The target was an AAA+ ATPase domain-containing protein.

Target sequence: MLTEETITKLNELRLYQMAEVFRKFQVDANSSALSFEERLGIMVDQEWSVRKSKKLSRLCKSAGYVFPHACIEDIRYDSTRRLDKTMIAKLSACTFIQKADNVIILGATGTGKSYLSCAIGIAANRNFYTVKYIRLPDLFSDLAVARAEGTYKQVIREFQSVRLLILDEWLLFPLTATEARDVMEIVEARYDRGSTVFCSQFQVEGWYEKIGEATFADAICDRIVHNAYTIVLEGESMRKILGVKK

Starting binder sequence: MDAFEQLEEGIDEAERLDDRDEKIYFLELALPYLRRVAKQEGDEERYQPLIERAERMLAEARQ

Every structure, gain, loss and neutral effect described here was computed rather than measured.

## Candidate 1: F26K

Given F26K in binder helix 2, the variant was expected to fall far short of the starting design in binding the target. The phenylalanine had rested against target F173, whereas the lysine variant could not be placed reliably on the target. A charged side chain was probably a poor substitute in this aromatic contact, and F26 was retained.

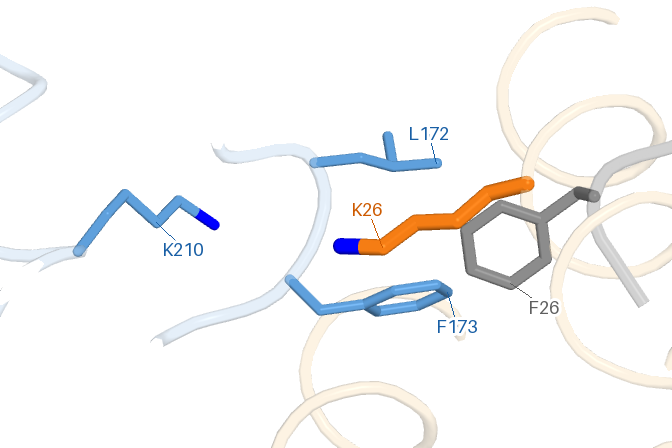
F26K, with the old side chain in gray, the new one in orange and target L172, F173 and K210 in blue. Only one of the repeated predictions is pictured each time, with dashes for its possible hydrogen bonds; some don't hold up in repeat predictions, and the text doesn't count them.

## Candidate 2: Y33I

Under Y33I, also in helix 2, the interface was predicted to become much weaker. The tyrosine had lain against target F173 and P174 and hydrogen-bonded to the P174 backbone. With isoleucine, no dependable binding arrangement emerged, possibly because its short, branched side chain lacks both reach and a hydrogen-bond donor. The starting design remained the best design so far.

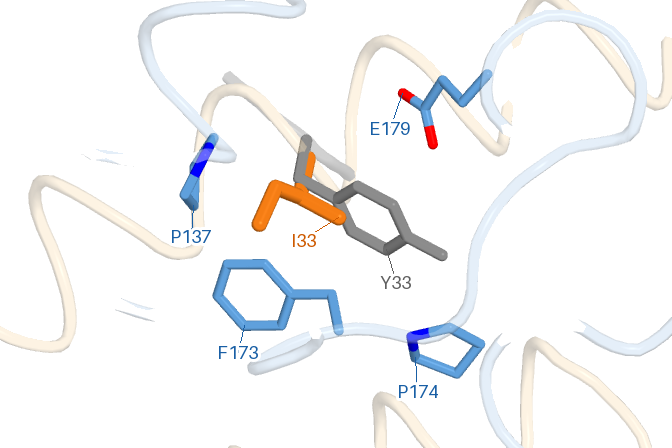
Y33I laid onto the earlier design's pose, with target P137, F173, P174 and E179.

## Candidate 3: A3I

After A3I in helix 1, predicted binding improved greatly. Alanine had contacted only target P174, while isoleucine also reached T176, suggesting that a larger hydrophobic side chain covered this loop better. Elsewhere, binder L29 gained contact with target E169, and binder Y33 gained packing and a hydrogen bond with target E179. This variant became the best design so far.

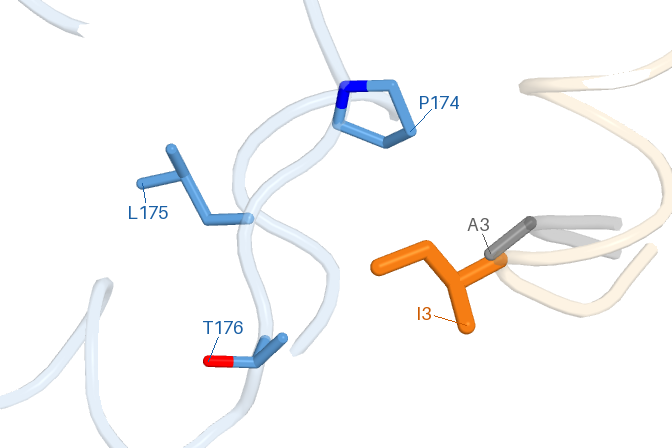
A3I beside target P174, L175 and T176.

## Candidate 4: I3T

Introduced at the same position, I3T gave a much lower computed affinity. Threonine only grazed target P174 and no longer reached T176, and binder L29 lost contact with target E169. Threonine is branched like isoleucine but smaller and polar, so nonpolar bulk appeared to matter more than branching. I3 was kept.

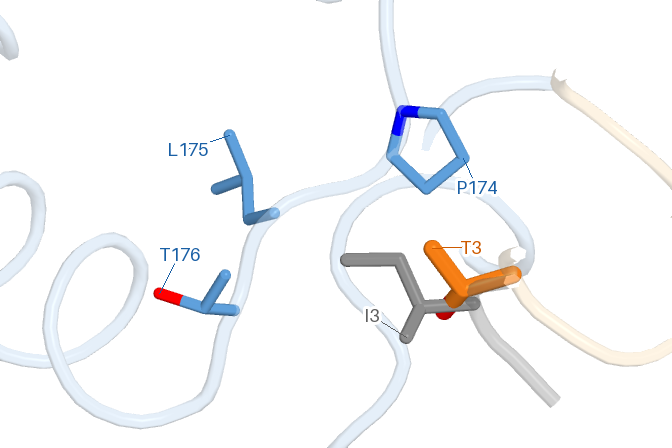
I3T beside target P174, L175 and T176.

## Candidate 5: E22D

With E22D in helix 2, the modelled interaction was essentially unaffected. Glutamate had contacted target T109 and formed a salt bridge with target K240, whereas the shorter aspartate merely brushed T109. The salt bridge therefore seemed to contribute little, as is common for charge pairs exposed to water. The mutation was not adopted.

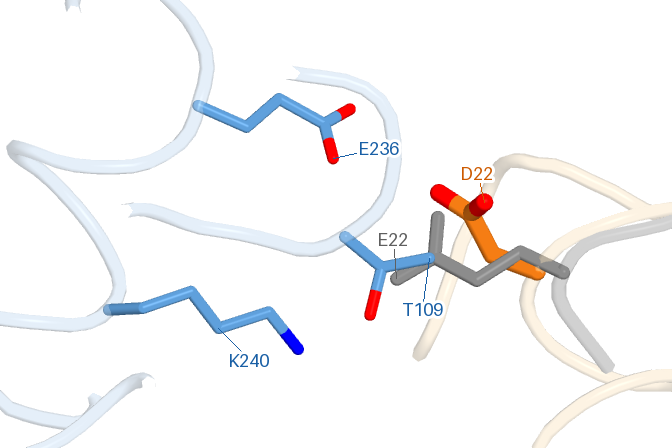
E22D with target T109, E236 and K240.

## Candidate 6: R36Y

R36Y, in helix 2, was predicted to come out about level with the best design so far. Arginine had lain against target F140 and S141, hydrogen-bonded to the P137 backbone and formed a salt bridge with E179. Tyrosine exchanged all of these for packing against target A144. The contacts did not explain why so large a change was tolerated, and R36 stayed.

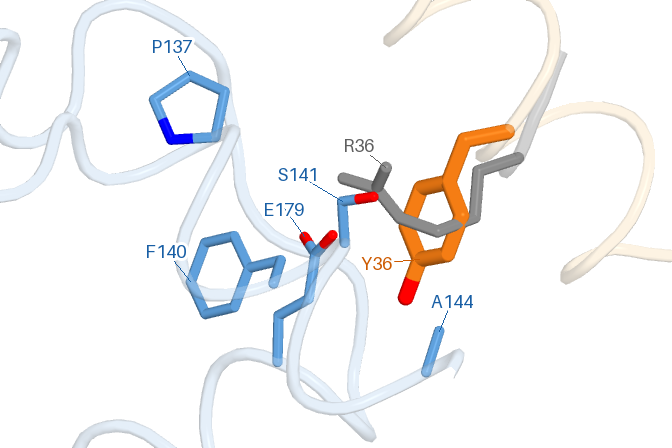
R36Y with target P137, F140, S141, A144 and E179.

## Candidate 7: L17M

Given L17M in a binder loop, the variant was expected to roughly equal the best design so far in binding. Leucine had only skimmed target K240, and methionine made no persistent contact. This was consistent with a peripheral position where exchanging hydrophobic side chains mattered little. L17 was retained.

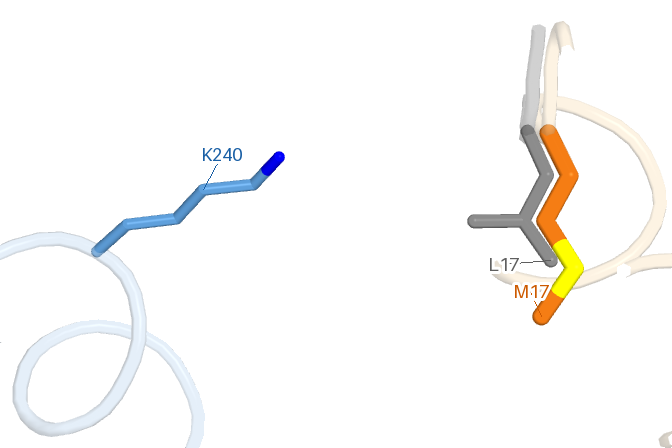
L17M with target K240.

## Candidate 8: Y33R

Under Y33R, the modelled interface became much weaker. Arginine preserved the contact with target F173 and the hydrogen bond to the P174 backbone, and formed a salt bridge with E179. However, the tyrosine's packing against target P137 and E179 disappeared, and binder I3, L7 and L29 lost contact with target T176, F173 and E169, respectively. Accommodating the broad guanidinium group may have displaced the surrounding interface. The mutation was discarded.

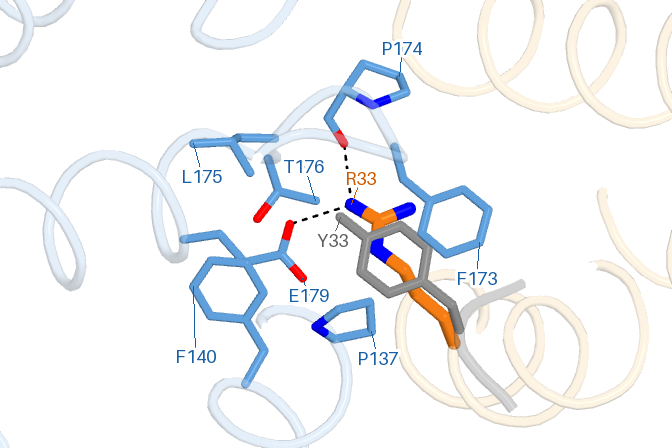
Y33R with target P137, F140, F173 to T176, and E179.

## Candidate 9: Q40M

After Q40M in helix 2, predicted binding was about unchanged. Glutamine had hydrogen-bonded to target T176, while methionine lay against both T176 and T178. Threonine offers a hydroxyl and a methyl group, so added nonpolar contact plausibly offset the lost bond. Q40 was kept.

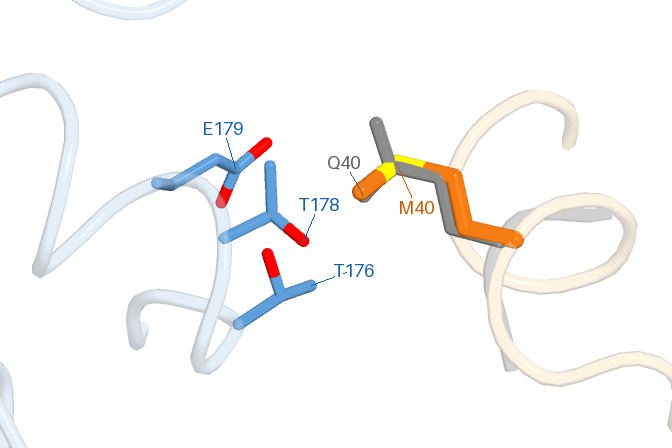
Q40M with target T176, T178 and E179.

## Candidate 10: Y33F

Introduced into the binder, Y33F severely compromised the computed affinity. Removing just the hydroxyl left the ring against target F173, without the hydrogen bonds to the P174 backbone and E179 or the packing against P137 and E179. Binder L29 and R36 also lost packing with target E169 and S141, respectively. This suggested that a polar tip helped anchor position 33, and the mutation was dropped.

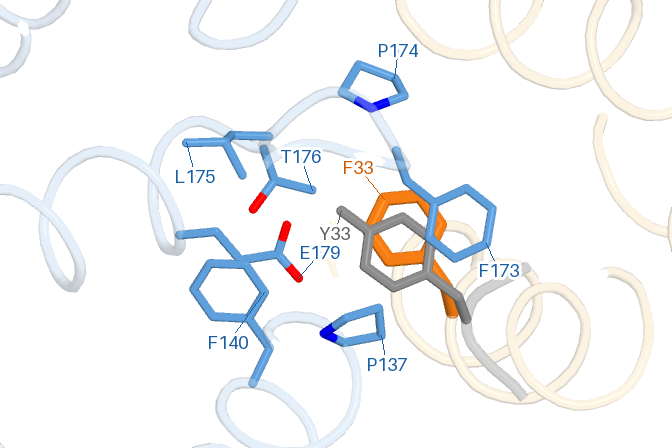
Y33F with target P137, F140, F173 to T176, and E179.

## Candidate 11: Y33K

The interaction between the target and the Y33K variant was predicted to benefit. Lysine kept the contact with target F173 and the hydrogen bond to the P174 backbone, and engaged E179 through a salt bridge. The ring's packing against target P137 and E179 was lost, as was that of binder L29 and R36 against target E169 and S141, respectively.

Arginine had made the same direct contacts, but lysine also preserved those of binder I3 and L7. Its slimmer chain may have delivered the charge with less disturbance. The variant carrying A3I and Y33K became the best design so far.

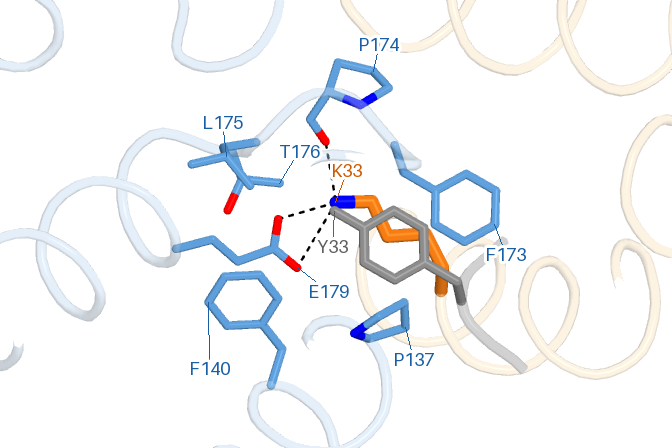
Y33K with target P137, F140, F173 to T176, and E179.

## Candidate 12: R36W

R36W was expected to come out far behind the best design so far. Arginine had contacted target F140, hydrogen-bonded to S141 and paired with E179, but the tryptophan variant yielded no trustworthy placement. Since tyrosine had been tolerated without these contacts, the larger indole may simply have fitted poorly, although the intervening Y33K mutation could also have mattered. R36 was retained.

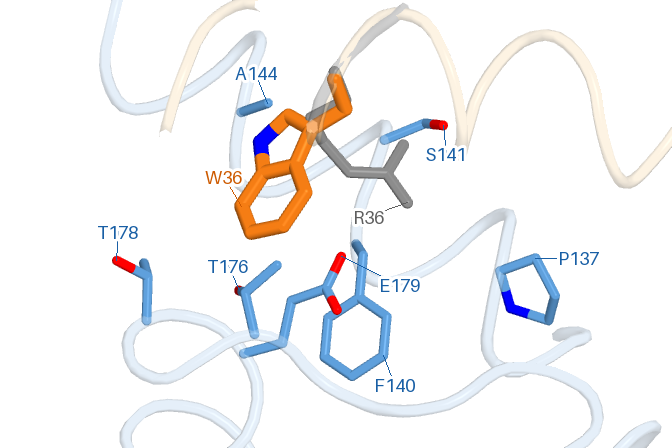
R36W laid onto the earlier design's pose, with target residues including F140, S141, A144 and E179.

## Candidate 13: E22D

Given E22D, now alongside K33, the variant was expected to bind about as well as the best design so far. Glutamate's contact with target T109 gave way to a salt bridge between aspartate and target R239. Gaining a salt bridge at this position thus appeared no more consequential than losing one had been. E22 stayed.

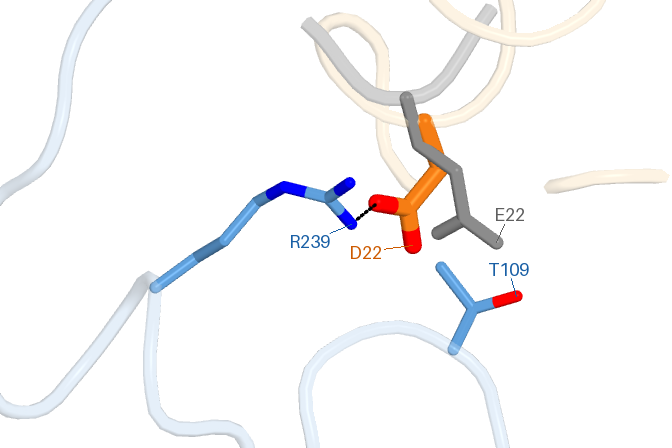
E22D with target T109 and R239.

## Candidate 14: V37A

Under V37A in helix 2, the interface was predicted to become stronger. Valine had sat against target T176, which alanine scarcely reached. In exchange, binder Q40 gained packing against target T178, and binder E41 against target T176. The smaller side chain may have let this stretch of helix settle closer to the target. V37A joined A3I and Y33K in the best design so far.

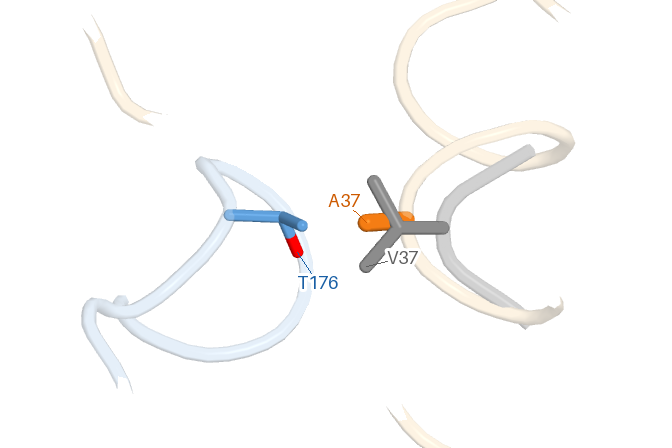
V37A beside target T176.

## Candidate 15: K33Y

After the reversion K33Y, predicted binding was greatly reduced. Tyrosine again packed against target P137, F173 and E179 and bonded to the P174 backbone, but a hydrogen bond replaced the salt bridge to E179. Binder Q6 and R36 gained hydrogen bonds to the backbones of target E209 and P137, respectively, and binder Y25 gained one to target R135, while binder L29 lost contact with R135.

The added contacts did not account for the decline. It agreed instead with the inference that a slender, positively charged side chain suited this site, and K33 was kept.

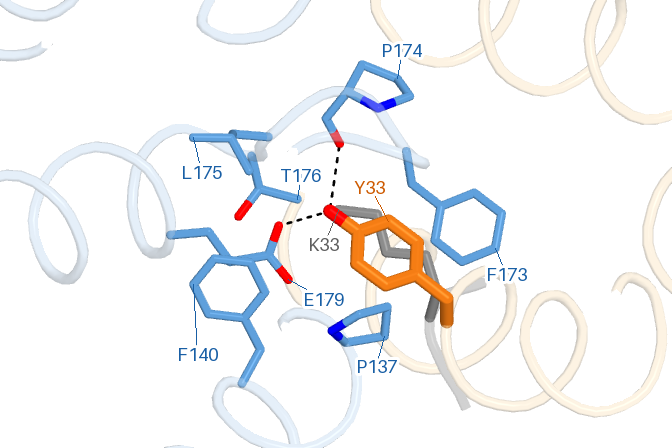
K33Y with target P137, F140, F173 to T176, and E179.

## Candidate 16: I3Q

Introduced into helix 1, I3Q gave a far lower computed affinity. Isoleucine had covered target P174 and T176, whereas the glutamine variant had no well-defined position on the target. Together with the alanine and threonine results, this pointed to a need for both size and hydrophobicity. I3 was retained.

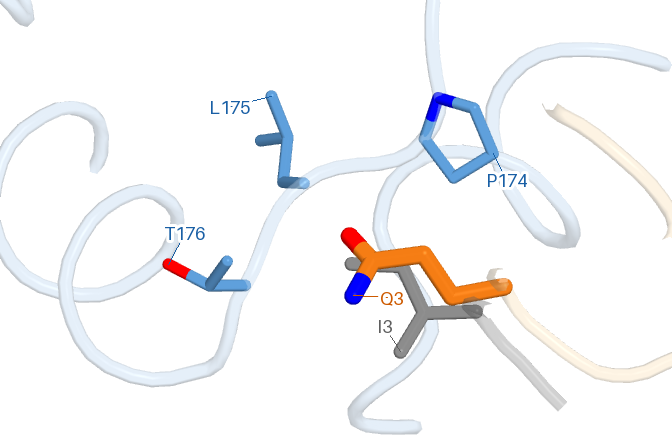
I3Q with target P174, L175 and T176.

## Resulting design

The best design overall carried A3I, Y33K and V37A. It was predicted to bind far better than the starting design, and its interface was modelled with confidence.

Final binder sequence: MDIFEQLEEGIDEAERLDDRDEKIYFLELALPKLRRAAKQEGDEERYQPLIERAERMLAEARQ

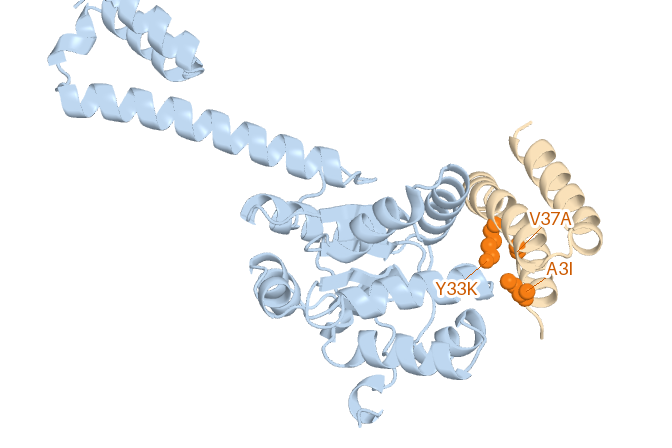
The whole final complex, with the target in pale blue, the binder in pale orange and side chains that differ from the start as orange spheres.

## What the predictions favored

The predictions favored hydrophobic coverage of the target loop from L172 to T176. Binder L7, F26, L29 and A30 surrounded target F173, and a sizeable nonpolar side chain at binder position 3 covered target P174 and T176. Binder position 33 did best with lysine, a slender cation that reached both the target's P174 backbone and E179. At binder position 37, alanine was preferred to the bulkier valine.

Binder R36 also paired with target E179, although tyrosine was tolerated there in the Y33 background. Binder Y25 hydrogen-bonded to target E169 but was never varied. The mutations tried at binder positions 17, 22 and 40 made little difference.

On the binder, the predictions disfavored small or polar residues at position 3, lysine at 26 and tryptophan at 36. At position 33, they disfavored purely nonpolar side chains and also arginine, so a positive charge alone was not enough.